The surface covered by the binder is mostly helical, with smaller contributions from loops and a strand. It belongs to a stress-response A/B barrel domain-containing protein from Pseudomonadota, and the binder is an antibody Fv. All structures and binding outcomes here are computed predictions, not laboratory measurements.

Target: MIQHLCLINFKSELDATTQQKVIDAYNKLPELIPGIKSFKCGMDLQLLEGNYHFGIVAEFENEEAFKAYSVHPAQAEVIFPVVGDLMAGYATAQFAL

Starting Fv: VH: QVQLQESGPGLVKPSETLSLTCTVSGFSIKFNFWHWVRQAPGKGLEWLGVIAFDGAALYNTPFTSRLTISVDTSKNQFSLKLSSVTAADTAVYYCARLVGSYFAHWGQGTLVTVSS VL: EIVLTQSPDFQSVTPKEKVTITCRASQSVGSYLHWYQQKPDQSPKLLIKHASTLESGIPSRFSGSGSGTDFTLTINSLEAEDAATYYCQQGYSALTTFGQGTKLEIK

Folding the sequences together gives this model.
């Protein structure tokens, strides 16, 4: 099992409608990309100073499944149109359980 | 306007490594997916693999042991290395940019001949 | 691996005829099926995206239809310049694939 974390910062504060569009776009990926064992995402709650703005937690059976996810056409078709112009940066980590 | 241009040696000896570079102009290589596709003379299109700007890569199954795709964001380039080539690797090699799930932008292609 | 099988492999055609090319996928690809035209010594050119959406600058005589596993490219009134090889491509899987190609020649 491979756990994948992705944390995203946006260029500016997102209004509620835009936040929901980002959430909805990411939640389409489990329907479009085979090999995702679990997938959760959401806006950061601002509980600590300096947090990223958005988080994704996903689980894959193996490294091959994660690699296929990371380059899958759905990333460009579904995510980039919604998130691409909003994103300031991101950080990721993958680890085994 | 997005332009892709393949470059590298047109002749490679058997058992050696085929090495090509695609130079991207008119568009940043960041936040995109970059592909290599080849076509043997008189044959169809064969997808080789993809790389994202952050180094995540996936290769077509027959090539997983011989193919490496790499990206150099500072030069706005991505590259292909195919090791242990044979005459069967003679082909026109294309670099291409994925837009959504389809290839809207292609290089002009470069013929690589594998011959003694 | 998702295999795309085109039919026919080759067709000799007369100008102004209606031409139909099919592409069958070994498993459903939804609407993530795209069509390309390739003329001799040229790079492939995108014609149709998402099964039926015509790419900008492509003549309206080209159209596409289908979803799931069965797809069709139609040239409604063939012109001499349409002599080329046509490929389908699926973008449903990260392991994208092409059909074997359909060559059209002018009689």
């Amino acid at each position: 099992m491979i756990q994948h974390l992705c944390l995203i910062n946006f260029k500016s504060e997102l209004d509620a409608t835009t936040q929901q569009k980002v959430i909805d776009a990411y939640n389409k990926l489990p329907e479009l990309i085979p090999g995702i064992k679990s997938f959760k995402c959401g806006m950061d709650l601002q509980l600590l100073e300096g947090n990223y703005h958005f988080g994704i937690v996903a689980e894959f059976e193996n490294e091959e499944a994660f690699k296929a996810y990371s380059v899958h056409p759905a990333q460009a078709e579904v995510i980039f149109p919604v998130v691409g112009d909003l994103m300031a940066g991101y950080a990721t980590a993958q680890f085994a359980l | 306007q997005v332009q892709l241009q393949e470059s590298g040696p047109g002749l490679v000896k058997p058992s050696e490594t085929l090495s090509l570079t695609c130079t991207v102009s008119g568009f940043s290589i960041k936040f995109n997916f970059w592909h290599w596709v080849r076509q043997a003379p008189g044959k169809g299109l064969e997808w080789l693999g993809v790389i994202a700007f952050d180094g995540a890569a996936l290769y077509n199954t027959p090539f997983t042991s011989r193919l490496t795709i790499s990206v150099d964001t500072s030069k706005n380039q991505f590259s292909l290395k195919l090791s242990s080539v044979t005459a069967a690797d003679t082909a026109v090699y294309y670099c291409a940019r994925l837009v959504g799930s389809y290839f809207a932008h292609w290089g002009q292609g470069t013929l690589v001949t594998v011959s003694s | 691996e998702i295999v795309l099988t085109q039919s026919p492999d080759f067709q000799s055609v007369t100008p102004k005829e209606k031409v139909t090319i099919t592409c069958r996928a070994s498993q459903s690809v939804g609407s993530y099926l795209h069509w390309y035209q390739q003329k001799p010594d040229q790079s492939p050119k995108l014609l149709i995206k998402h099964a039926s959406t015509l790419e900008s600058g492509i003549p309206s005589r080209f159209s596409g239809s289908g979803s799931g596993t069965d797809f069709t490219l139609t040239i409604n009134s063939l012109e001499a310049e349409d002599a080329a090889t046509y490929y389908c491509q699926q973008g449903y899987s990260a392991l994208t694939t092409f059909g074997q190609g359909t060559k059209l020649e002018i009689k």

Numbering is sequential along each chain. Binder residues are marked VH or VL, and unmarked residues belong to the target. Each variant makes one replacement in the parent, the best design so far.

## Variant 1: VL G91F

VL G91F, in CDR-L3, scores below the starting design, which remains the parent. Neither Fv can be placed reliably on the target, so contacts cannot explain the cost of the added ring.

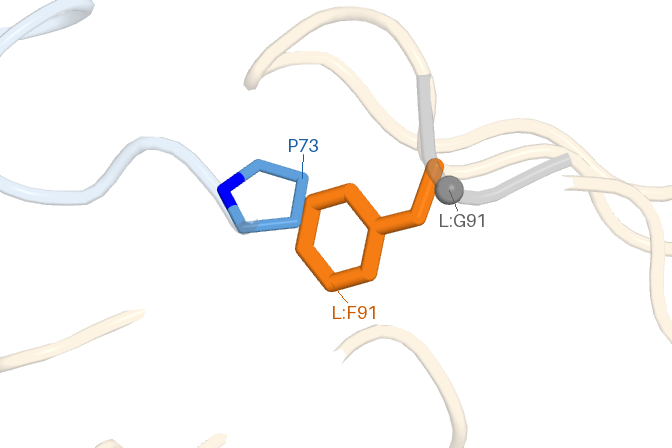
VL G91F near P73, with the old side chain in gray, the new one in orange and the target in blue. Here and below, any dashes link polar atoms that lie close in one sampled model; the text follows the consensus of the predictions, so the two can differ.

## Variant 2: VL T96L

VL T96L, also in CDR-L3, gives a predicted gain and is carried forward. The Fv now has a credible placement, in which the leucine grazes P73. A nonpolar side chain may suit the proline ring better than threonine does, although so light a contact is at most a partial explanation.

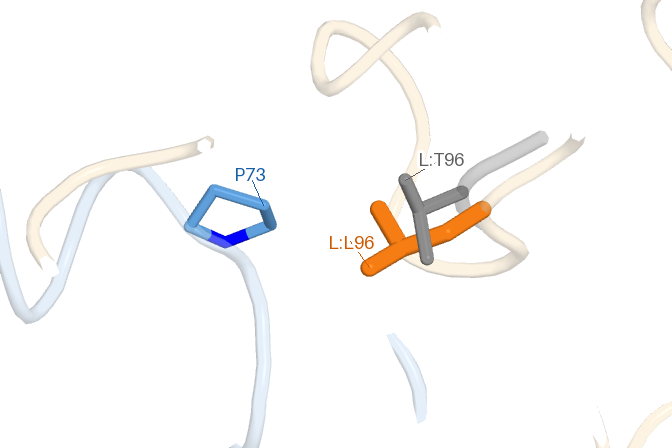
VL T96L beside target P73.

## Variant 3: VH F33G

The CDR-H1 replacement VH F33G scores far below the parent. The phenylalanine lies against V71, Q75, A76 and F80, and without it the binding position becomes uncertain. Glycine presumably leaves this largely hydrophobic patch uncovered, and the ring is retained.

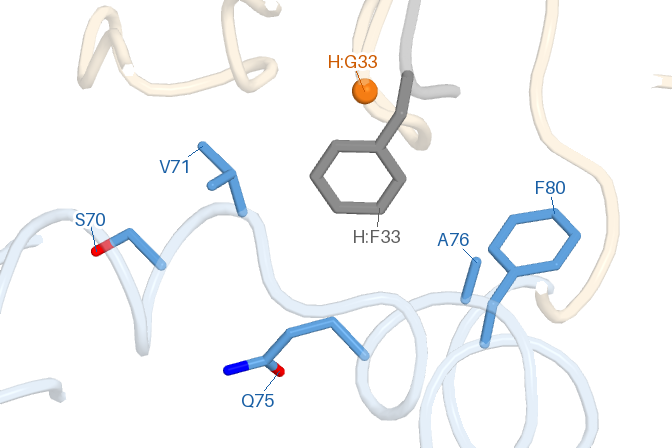
VH F33G with target S70, V71, Q75, A76 and F80.

## Variant 4: VL A94V

VL A94V, in CDR-L3, is predicted to be strongly deleterious and is discarded. The alanine methyl group rests on A68 and H72, whereas valine yields no dependable model of the complex. The space may be too tight for a branched side chain.

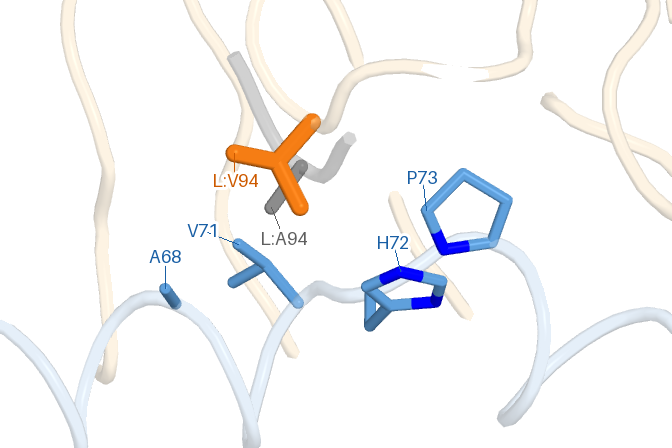
VL A94V with target A68, V71, H72 and P73.

## Variant 5: VH G100V

In CDR-H3, VH G100V causes a large predicted loss. The parent's glycine only brushes P73, A76 and E77, yet the variant has no well-defined placement. Glycine may be valuable here because it allows a close approach or an unusual backbone conformation.

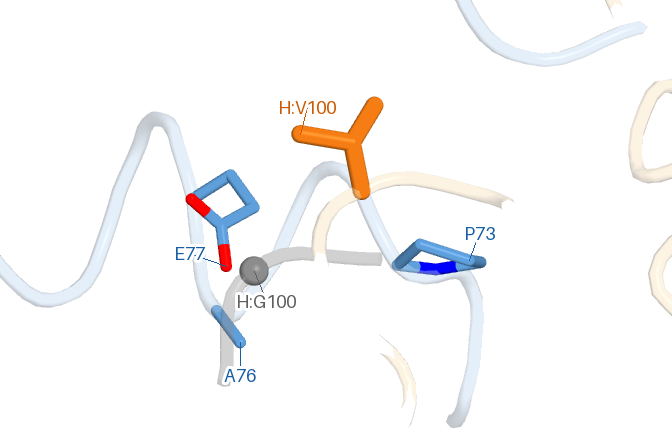
VH G100V with target P73, A76 and E77.

## Variant 6: VH S101D

VH S101D, at the next CDR-H3 position, scores far below the parent. Serine contacts P73 and E77, and hydrogen-bonds to E77 through both backbone and side chain. Aspartate leaves the complex unresolved, plausibly because it exchanges a small hydrogen-bond donor for a carboxylate beside a glutamate.

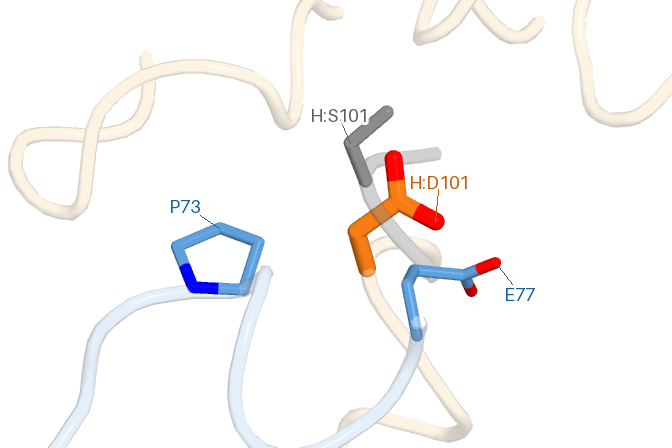
VH S101D with target P73 and E77.

## Variant 7: VH G100D

VH G100D is predicted to be strongly deleterious. Glycine's light contacts with P73, A76 and E77 again give way to an uncertain placement. Repulsion from E77 could contribute, but uncharged valine also fails, so a need for glycine's size or flexibility is the simpler inference.

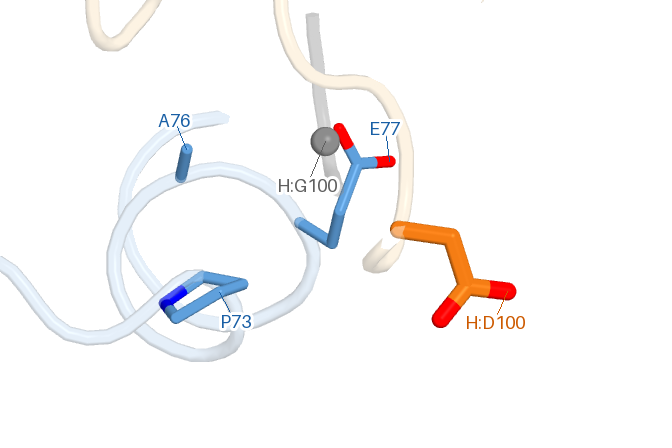
VH G100D with target P73, A76 and E77.

## Variant 8: VL A94P

VL A94P brings a large predicted loss, so alanine stays. Its fit against A68 and H72 is replaced by no reliable arrangement at all. Proline, like valine, adds bulk near the backbone and restricts its conformation, and either effect could disturb CDR-L3.

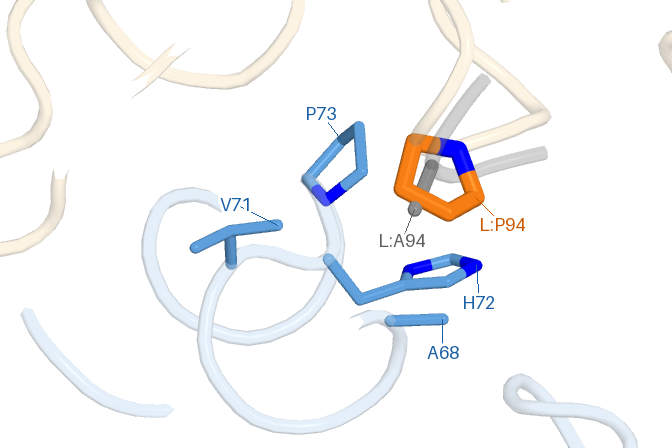
VL A94P with target A68, V71, H72 and P73.

## Variant 9: VH L98Y

With VH L98Y in CDR-H3, the Fv scores far below the parent. Leucine makes a nonpolar contact with P73, while the tyrosine variant cannot be positioned with confidence. The longer, rigid side chain probably does not fit the same space.

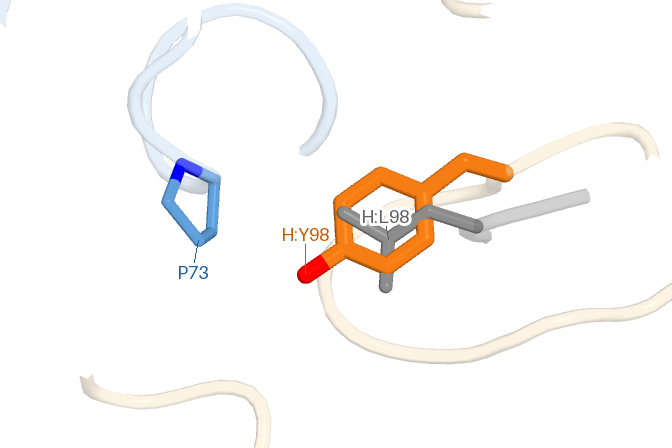
VH L98Y beside target P73.

## Variant 10: VL Y92K

The CDR-L3 replacement VL Y92K produces a large predicted gain, and this variant becomes the parent. Tyrosine and lysine both make a backbone hydrogen bond to H72, an interaction that can survive a change of side chain. Elsewhere, VH S101 stops packing against P73. These contacts do not account for the improvement.

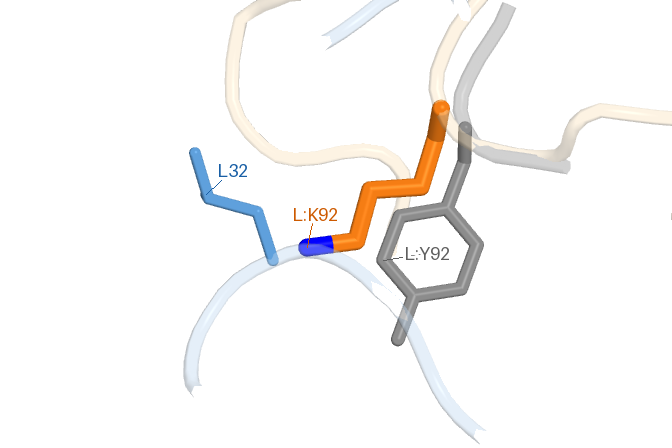
VL Y92K with target L32.

## Variant 11: VL G91D

VL G91D scores far below the new parent. Aspartate presses against P73, which glycine only skims, but it also brings a negative charge close to E77. VH S101 loses its backbone hydrogen bond and its packing with E77, and VL Y32 loses its packing there too. Repulsion likely contributes, although the earlier result with phenylalanine suggests that bulk is also unwelcome.

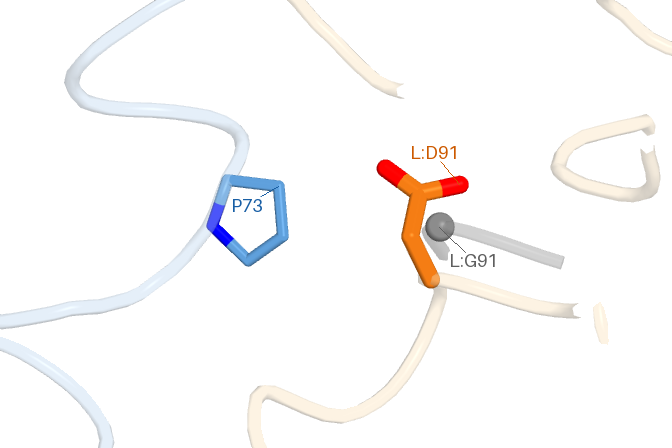
VL G91D beside target P73.

## Variant 12: VH F31L

VH F31L, in CDR-H1, is predicted to be roughly neutral, and the parent is unchanged. Phenylalanine makes glancing contact with F80 and Y90, and leucine with F80 alone. Such a loosely engaged position apparently accepts either hydrophobic side chain.

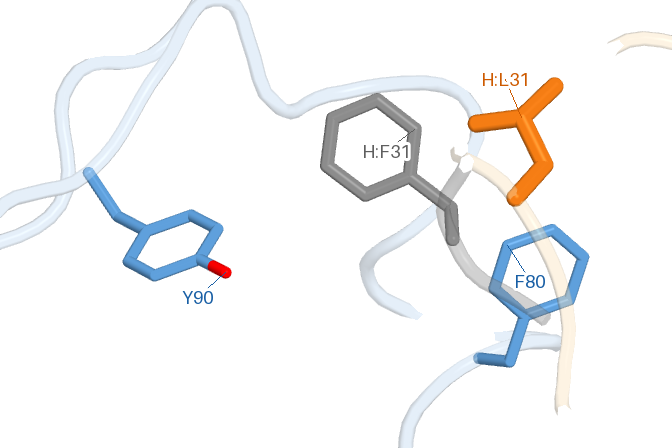
VH F31L with target F80 and Y90.

## Variant 13: VH S101K

VH S101K leads to a large predicted loss. Serine hydrogen-bonds to E77 and lies against it. Lysine could in principle pair with that glutamate, but the variant has no trustworthy placement. Since both charges fail here, serine's small size and hydrogen-bond geometry seem to be what matters.

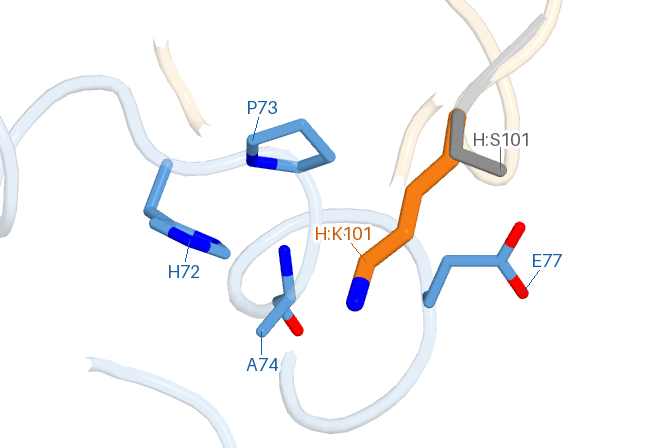
VH S101K laid onto the parent's pose, with target H72, P73, A74 and E77.

## Variant 14: VL H50Y

In CDR-L2, VL H50Y scores below the parent. Tyrosine, like histidine, both touches and hydrogen-bonds to E77, but VH S101 no longer packs against that residue. The larger ring may keep its own contacts at a neighbor's expense.

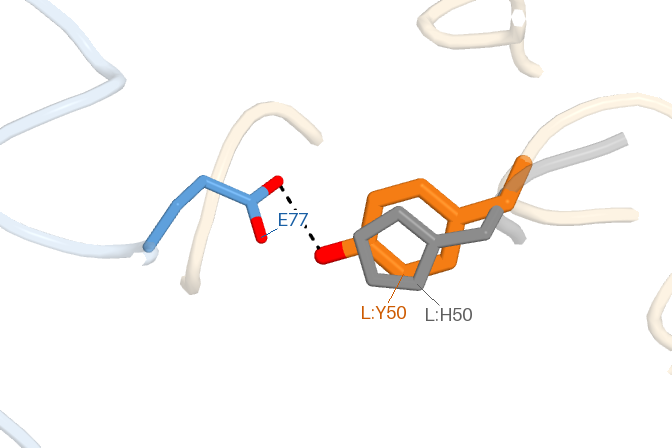
VL H50Y beside target E77.

## Variant 15: VL H50R

VL H50R is predicted to be deleterious, and histidine is kept. Arginine forms a salt bridge with E77 in place of histidine's hydrogen bond and packing. Together with the tyrosine result, this suggests that a compact fit around E77 is worth more than a complementary charge.

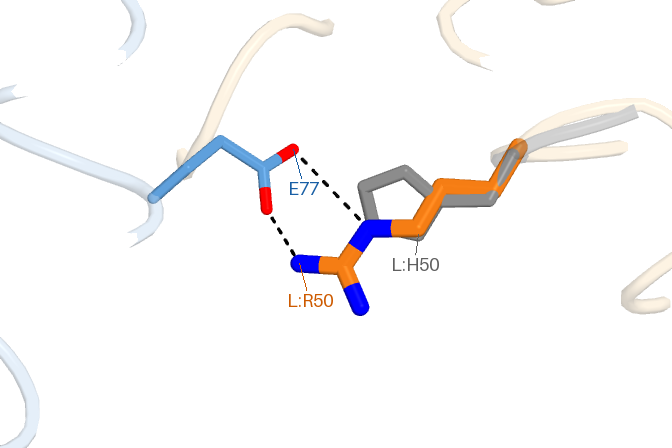
VL H50R beside target E77.

## Variant 16: VH A56V

VH A56V, in CDR-H2, is predicted to be beneficial and is adopted. Alanine scarcely reaches S70 and V71, whereas valine sits against both and against K67. The added methyl groups probably fill spare room along the target helix.

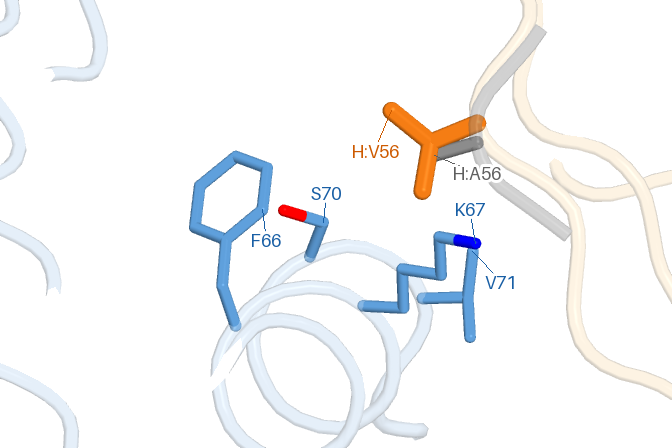
VH A56V with target F66, K67, S70 and V71.

## What the predictions favor

The best design combines VL T96L, VL Y92K and VH A56V. It scores far above the starting Fv, and its interface is modelled with confidence.

Final Fv: VH: QVQLQESGPGLVKPSETLSLTCTVSGFSIKFNFWHWVRQAPGKGLEWLGVIAFDGVALYNTPFTSRLTISVDTSKNQFSLKLSSVTAADTAVYYCARLVGSYFAHWGQGTLVTVSS VL: EIVLTQSPDFQSVTPKEKVTITCRASQSVGSYLHWYQQKPDQSPKLLIKHASTLESGIPSRFSGSGSGTDFTLTINSLEAEDAATYYCQQGKSALLTFGQGTKLEIK

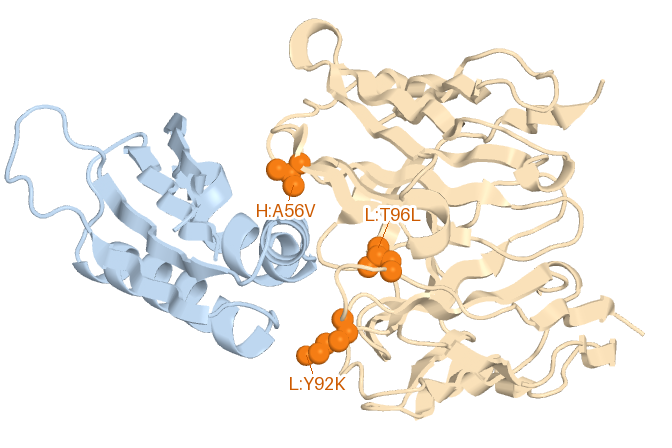
The final complex, with the target in pale blue, the binder in pale orange and the side chains that differ from the start as orange spheres.

The predictions favor hydrophobic cover for the target surface from K67 to F80. The aromatic ring of VH F33 spans S70, V71, Q75, A76 and F80. The aliphatic side chains of VH V50, VH V56 and VH L58 gather around V71, and VH L98 meets P73. Beyond this stretch, VH F31 contacts M87, while Y90 receives packing from VH F53 and a hydrogen bond from VH D54. No variant tests VH V50, VH F53, VH D54 or VH L58, so their roles rest on the modelled structure alone.

At E77, the favored partners are compact hydrogen-bonding residues, VH S101 and VL H50, with VL Y32 packed alongside. H72 takes a backbone hydrogen bond from VL K92 and contact from the small VL A94. Lysine is preferred to tyrosine at VL 92, and leucine to threonine at VL 96, for reasons the contacts leave largely open.

The changes to avoid, on these predictions, are removing the VH F33 ring, putting a charge at VH S101, and enlarging VL H50, VL G91, VL A94, VH L98 or VH G100. Added nonpolar bulk is favored where there appears to be room for it, as at VH 56.